The target is a glycosyltransferase family 1 protein from Thermus.

Target sequence: MRVLLVLEASGGGAGRHVADLASGLAQRGLEVHLAYSPLRLSEPFRSSLPRLRAAGVRLLEVPMRRKPHPSDLEALRTLLGYARREGPFHLVHGHSSKGGALARLLGLLLRVPVLYTPHGVVTLSPFLKPSERLLYGLAERLLAPLTSLAIAVSPWEAEALKALGYRRVEVVPNGVGVTPPSEEERQRAREALGLGPGERAVGFVGRLDLQKDPLLALEAFARLSEKLPEARLLVVGDGPLRKAVEERAQALGLSGKARLLGEREARPLLPALEALLLTSAYEGLPYVLLEAFAFEVPVVSAPTPGLGPWLKAEGLALVAESPEPEALAQALEGVLREPSLASKLAERGRAWSREWGLEGMVERTLRLYRFLQTSHRPSA

Starting minibinder sequence: DDEEDEDAIADFVLLARSGGKGVSDEEQDRIADKFLIYLINHPDDDDIDDYFYLYFKVMAARAQ

The two are predicted to dock like this:
Amino acid sequence: MRVLLVLEASGGGAGRHVADLASGLAQRGLEVHLAYSPLRLSEPFRSSLPRLRAAGVRLLEVPMRRKPHPSDLEALRTLLGYARREGPFHLVHGHSSKGGALARLLGLLLRVPVLYTPHGVVTLSPFLKPSERLLYGLAERLLAPLTSLAIAVSPWEAEALKALGYRRVEVVPNGVGVTPPSEEERQRAREALGLGPGERAVGFVGRLDLQKDPLLALEAFARLSEKLPEARLLVVGDGPLRKAVEERAQALGLSGKARLLGEREARPLLPALEALLLTSAYEGLPYVLLEAFAFEVPVVSAPTPGLGPWLKAEGLALVAESPEPEALAQALEGVLREPSLASKLAERGRAWSREWGLEGMVERTLRLYRFLQTSHRPSA
Amino acid sequence: DDEEDEDAIADFVLLARSGGKGVSDEEQDRIADKFLIYLINHPDDDDIDDYFYLYFKVMAARAQ
């Protein structure tokens, strides 16, 4: 089977997902071609390119921009020429908005099945104006008929896609391929972070932006620290709100308890945490959450639309009753003071991680590819 | 420059979270104007849509 993946936005979870998927499909004997944009190339994705080549993935650079741009016609022309030279392709799989749009147009021109994985349904953002929500909704509704199958990384994103007129939507969560840390790894992580034996670490891990809301995490921690002086907040990430977080931490008298560690890989630091704190205004299914599950780190979450109710229903996190700092602090205190609750959440997270791991993500996607081939055979 | 840009973002976001509590209308205007200047000068900022949403939300609230 010969497949073409199209990715514009290589940052964050989308880039990680596509790299893992492309590599995993190639290891299962598919001929995988990946078209990606060099214009917004994230460093983690760039670092994955040698691994992709070693797995036999065929790489093509196609300049693509996030917003509609005249170069979209040139990108489509490049993709079409490539597909005719290197084809026939059995399907095209578009990722994120631009890669997805180009993939749907390309699939129409090639007369092959098209899959679409949005990696975040933009109409779920609380920051979207009513006019923008209407415009993006219309664009999705126009592209839905060109889509053979949409893949959502979460059930609430699947429901959003169905509401936008996608007739076939399947849920394939992101997956991680990690094992629980040893006690030695845990101690090493704590020592690397300068955590004393009595210090109890809560982690915020993510970009310091309006979406992830590190200021809410800081306010919640301020309330917690009044009740639990040994608590520490580790802020892992960087972003435009870094200075606001620093200034607010100083104003709250937390400079010694809230530590901004900058952008780092989260995986080596997760073993040091007694809880992961999620305060996002909106989310798909973030990789740090899945890593926390695999590492048996209890999760405390704001009631983030979609994610919060799902976490609560699955028993995967302690979800605060409201997005207010007091409710988050109460949930954090509950996890930190009740070892049986913390253990139950961690065990449920680990069980979920074993069922929905990286290999499962690749195999579920491959099954959908095979389903489309039995339903929509390409020309010989 | 970069430090002024970071100040413009930080000051406005903190203003938005506090609802302007303890900040005079004149100082709120200054903070908002600096942020608007940042937005105009950085149209390619990855967060620009979120920033414009926040800006208009705050300015609408102040107009009431």

Every structure and every effect on binding described here is computed, and none has been measured.

Q: The first trial edits the binder's Phe56 to Arg. Phe56 sits in helix 3 and makes no lasting contact with the target. Is predicted binding better after this edit, or not?

A: Not better; it is about the same. Arg56 reaches the target's Lys129, and the binder's Leu14 picks up a contact with the target's Glu247. Arginine and lysine are both positive, so repulsion may cancel whatever their touching is worth. The starting design remains the parent, the best design so far, on which the next edit is made.

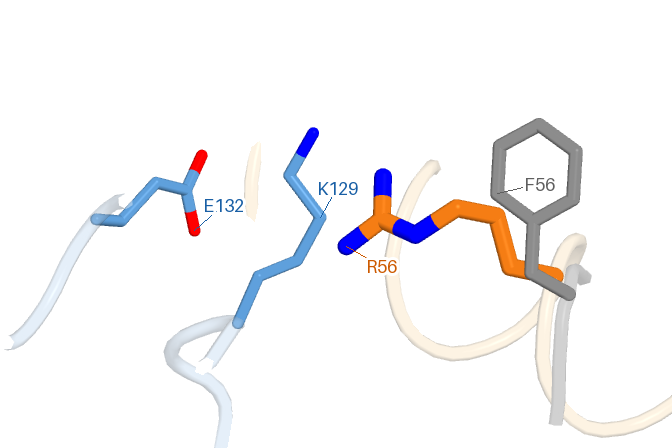
Phe56 to Arg near the target's Lys129 and Glu132, with the old side chain in gray, the new one in orange and target residues in blue. The close-ups each come from a single predicted structure, whose polar contacts are dashed; the text counts only contacts that most of the models share.

Q: In binder helix 1, Val13 rests against the target's Leu210 and Leu241. Does Val13 to Ile make this a weaker binder in the prediction?

A: Yes, weaker. The variant cannot be placed on the target with confidence, so there are no new contacts to read. Isoleucine is only a methylene group larger than valine, and one possibility is that the space by these leucines has no room for it. Val13 stays.

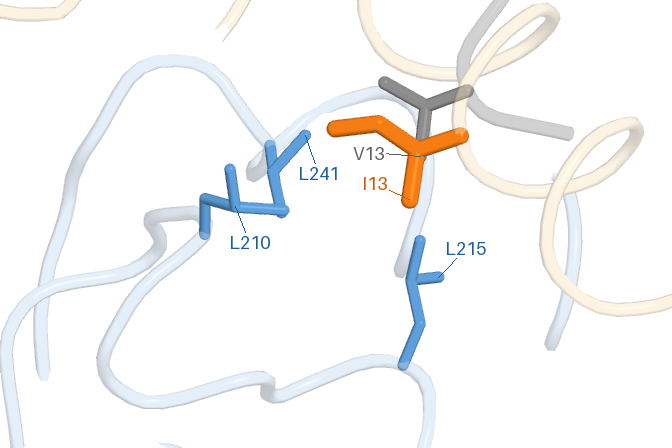
Val13 to Ile, with the target's Leu210, Leu215 and Leu241.

Q: Tyr51, in binder helix 3, lies against the target's Leu210 and Pro240. How would you classify the predicted effect of Tyr51 to His on affinity: enhancing, neutral or detrimental?

A: Detrimental. Again the modelled arrangement is too uncertain to give contacts. Leucine and proline offer a nonpolar surface, and histidine's smaller, more polar ring is plausibly a poorer cover for it. The parent keeps Tyr51.

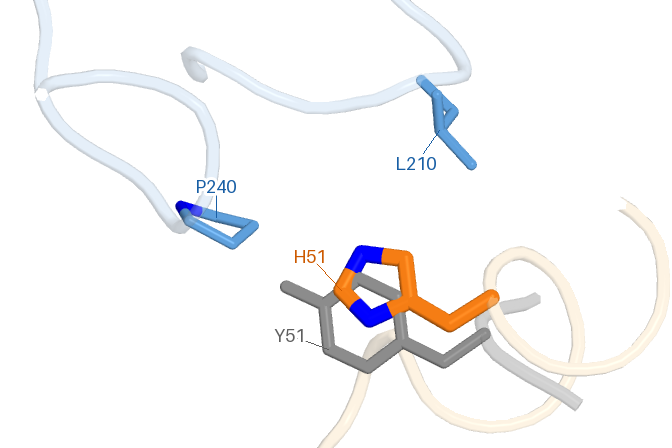
Tyr51 to His, with the target's Leu210 and Pro240.

Q: Arg17, in binder helix 1, forms a salt bridge with the target's Asp213 and leans on its Leu215 and Leu216. How would Arg17 to Tyr change the modelled interaction?

A: It would strengthen it. Tyr17 hydrogen-bonds to Asp213 and keeps the contact with Leu215. The salt bridge and the Leu216 contact go, and the binder's Val13 no longer touches the target's Leu210, so a tally of contacts would not foretell the gain. Tyrosine may suit this mixed site because it offers the acid a hydroxyl and the leucine a rigid ring, with less flexibility to give up than arginine. The Tyr17 design becomes the parent.

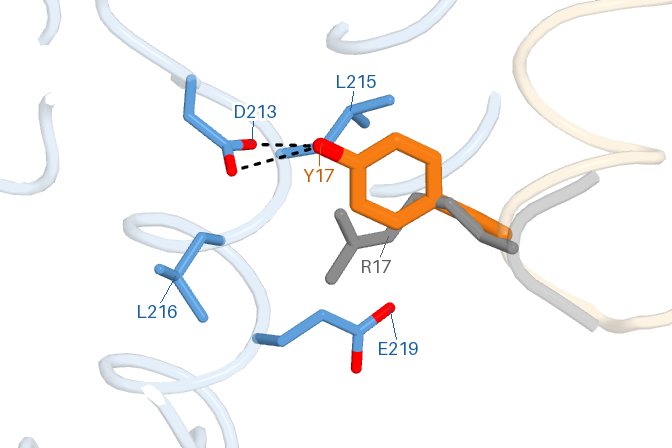
Arg17 to Tyr, with the target's Asp213, Leu215, Leu216 and Glu219.

Q: Back in binder helix 3, Tyr51 still meets the target's Leu210 and Pro240. Is the Tyr51 to Phe variant predicted to bind less well than the parent?

A: No, it is predicted to bind far better. Phe51 keeps both contacts and also reaches the target's Leu241, while the binder's Ile9 touches Pro240 in this model. The edit removes only a hydroxyl, a group that is costly to bury without a hydrogen-bond partner. Together with the histidine result, this suggests that the patch prefers a fully nonpolar ring. Phe51 joins Tyr17 in the new parent.

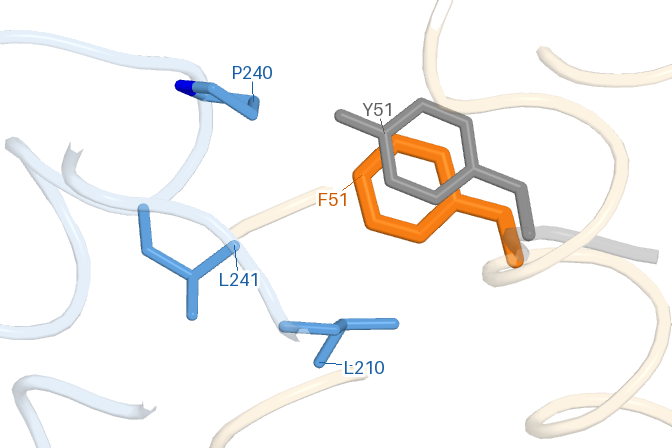
Tyr51 to Phe, with the target's Leu210, Pro240 and Leu241.

Q: Next door in the binder, Asp50 touches the target's Phe127 and Leu210. Is computed binding better after Asp50 to Asn, or not?

A: Not better; essentially unchanged. Asn50 stays against Phe127 but loses Leu210. The charge is gone, yet a polar group of much the same size still faces hydrophobic residues, which may be why little changes. The parent keeps Asp50.

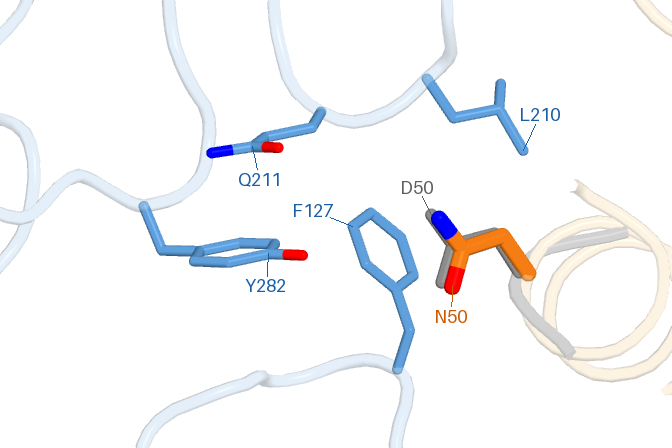
Asp50 to Asn, with the target's Phe127, Leu210, Gln211 and Tyr282.

Q: Leu14, in binder helix 1, nestles among the target's Leu215, Ala244 and Arg248. Does Leu14 to Ile make this a weaker binder, as modelled?

A: Yes, weaker. Ile14 holds on to Ala244 but loses Leu215 and Arg248, and closer packing of the binder's Tyr17 against the target's Asp213 does not make up for it. Leucine and isoleucine have the same atoms, but isoleucine branches nearer the backbone, so shape is the likely issue. Leu14 stays.

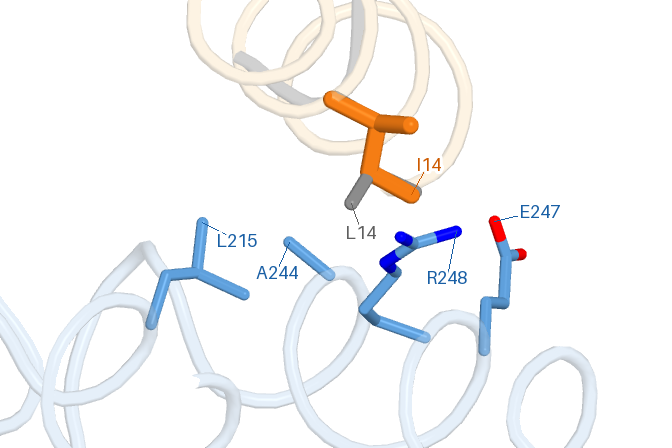
Leu14 to Ile, with the target's Leu215, Ala244, Glu247 and Arg248.

Q: Take the same binder leucine, again in contact with the target's Leu215, Ala244 and Arg248. Is Leu14 to Phe predicted to be enhancing, neutral or detrimental for affinity?

A: Detrimental, and strongly so. Phe14 touches Ala244, Glu247 and Arg248 but misses Leu215, and the binder's Val13 comes away from the target's Leu241. Contacts do appear elsewhere, from the binder's Glu6 to the target's Lys243 and from the binder's Phe56 to the target's Lys129. The ring seems too bulky for the site, perhaps shifting helix 1 off the target's leucines. The edit is dropped.

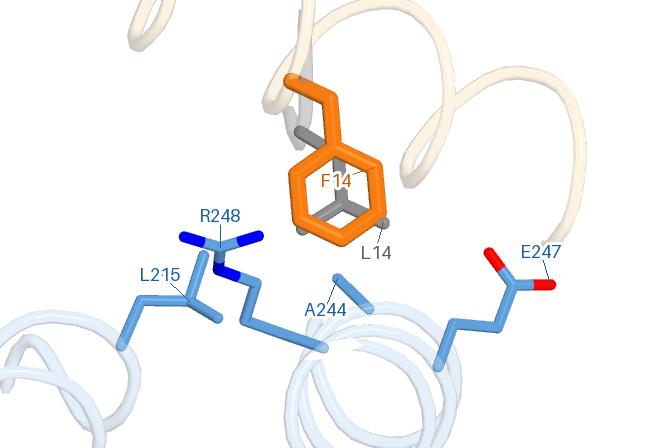
Leu14 to Phe, with the target's Leu215, Ala244, Glu247 and Arg248.

Q: Asp11, in binder helix 1, sits close to the target's Glu247, which is also negative. How would Asp11 to Phe change the predicted interaction?

A: It would weaken it. Phe11 finds no consistent partner on the target. The binder's Asp7 also ends up farther from Glu247, but its Leu14 loses the target's Arg248 and its Asp50 loses the target's Leu210. Relief from repulsion apparently does not pay for the lost packing and a hydrophobic ring with nothing to cover. Asp11 stays.

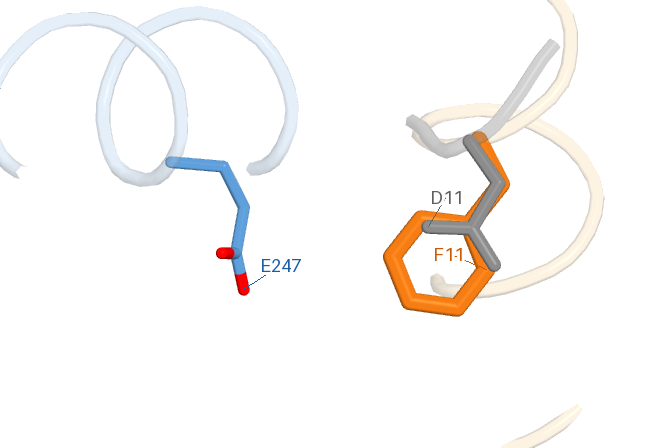
Asp11 to Phe, with the target's Glu247.

Q: Asp49, in binder helix 3, also lies near a negative charge, the target's Glu132. Is the Asp49 to His variant expected to bind less well than the parent?

A: No, about as well. His49 hydrogen-bonds to Glu132 and presses against both that residue and the target's Leu128. This looks more favorable than two neighboring acids, and the contacts do not explain why it brings no gain. The parent is unchanged.

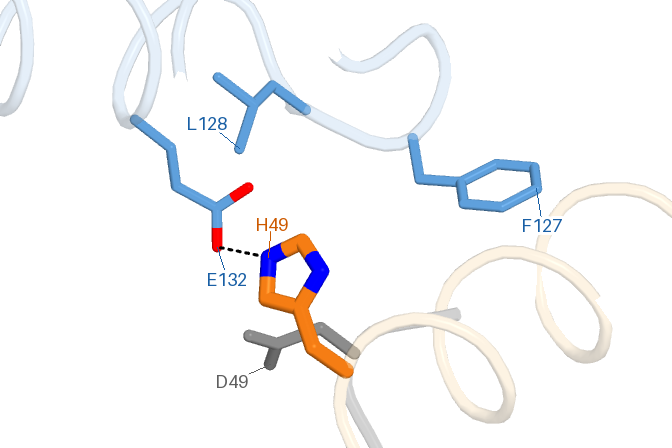
Asp49 to His, with the target's Phe127, Leu128 and Glu132.

Q: Return to the binder's Leu14, set against the target's Leu215, Ala244 and Arg248. Is predicted binding better after Leu14 to Lys, or not?

A: Not. It is far worse. Lys14 makes no stable contact with the target, and the binder's Val13 trades the target's Leu241 for Ala244. A salt bridge between the binder's Asp49 and the target's Arg66 appears, without rescuing the design. A positive charge is probably unwelcome on a nonpolar patch bordered by Arg248. Like isoleucine and phenylalanine, lysine loses Leu215, which suggests that reaching this residue is part of leucine's advantage. Leu14 is kept.

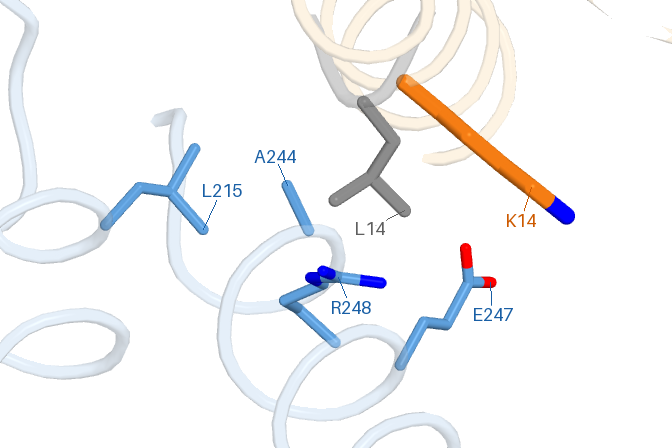
Leu14 to Lys, with the target's Leu215, Ala244, Glu247 and Arg248.

Q: Glu3, near the start of binder helix 1, only grazes the target's Lys243. Does Glu3 to Gln make this a weaker binder in the computation?

A: No, predicted binding is about the same. Gln3 brushes Lys243 just as lightly. A charge so loosely engaged, and probably surrounded by water, seems to contribute little. The parent keeps Glu3.

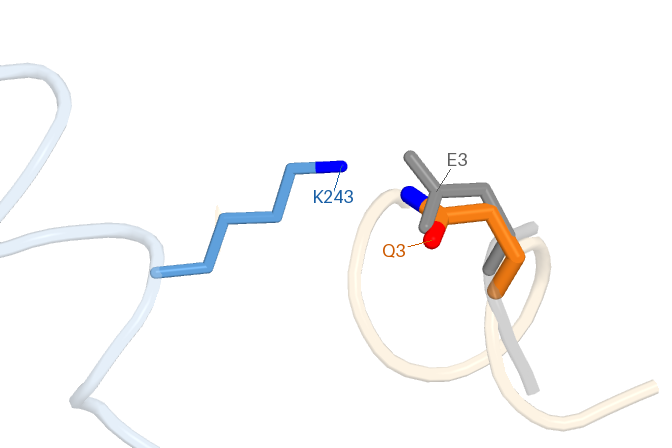
Glu3 to Gln, with the target's Lys243.

Q: The binder's Asp50, in helix 3, still lies against the target's Phe127 and Leu210. Would you classify the predicted effect of Asp50 to Ala as enhancing, neutral or detrimental?

A: Enhancing. Ala50 touches the same target residues, now with a methyl group in place of an acidic side chain. Since asparagine brought no gain, removing the charge does not seem to be enough. The likelier benefit is a small, nonpolar side chain against a hydrophobic surface, perhaps helped by alanine's preference for helices. Ala50 is carried forward.

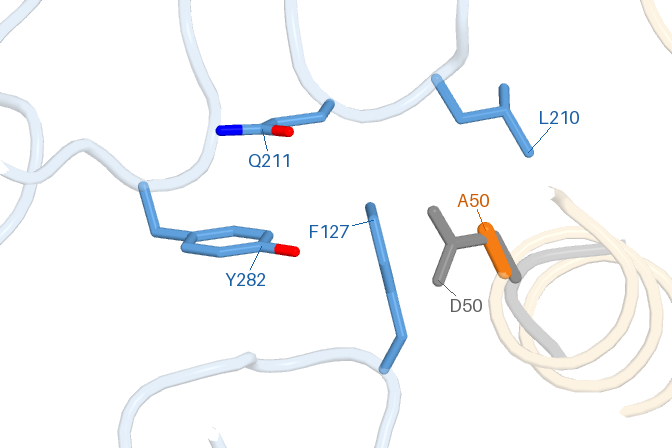
Asp50 to Ala, with the target's Phe127, Leu210, Gln211 and Tyr282.

The best design overall combines Arg17 to Tyr, Tyr51 to Phe and Asp50 to Ala. It is predicted to bind far better than the starting design, and its interface is modelled with confidence.

Final sequence: DDEEDEDAIADFVLLAYSGGKGVSDEEQDRIADKFLIYLINHPDDDDIDAFFYLYFKVMAARAQ

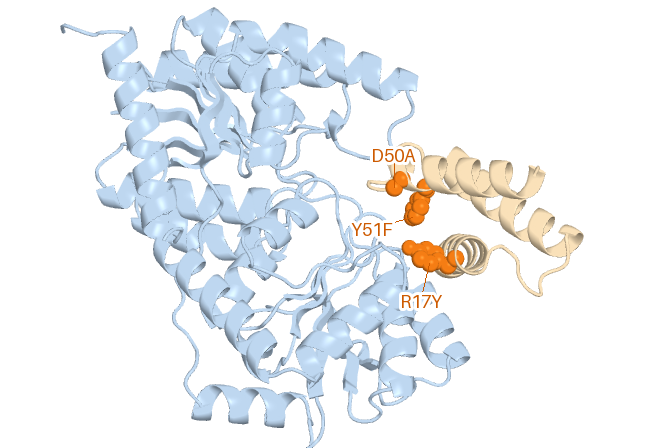
The whole final complex, with the target in pale blue, the binder in pale orange and the side chains that differ from the start as orange spheres.

So what does this target want from a binder? The predictions favor closely fitted nonpolar side chains at the center of the interface. In binder helix 3, that means phenylalanine at position 51, over the target's Leu210 and Pro240, and alanine at 50, against its Phe127 and Leu210. In binder helix 1, it means valine at 13, against the target's Leu241, and leucine at 14, among its Leu215, Ala244 and Arg248. Position 17 does better with tyrosine, which serves both the target's Asp213 and its Leu215.

Around this center, the binder's Glu6, Asp7, Asp46 and Asp47 form modelled salt bridges with the target's Arg242, Lys243, Arg40 and Arg207, respectively, though no trial tests their worth. The edits tried at binder positions 3, 49 and 56 make little predicted difference.

The predictions argue against polar groups at binder positions 50 and 51, extra bulk at 13, a different shape or a positive charge at 14, and phenylalanine at 11, where it finds no partner.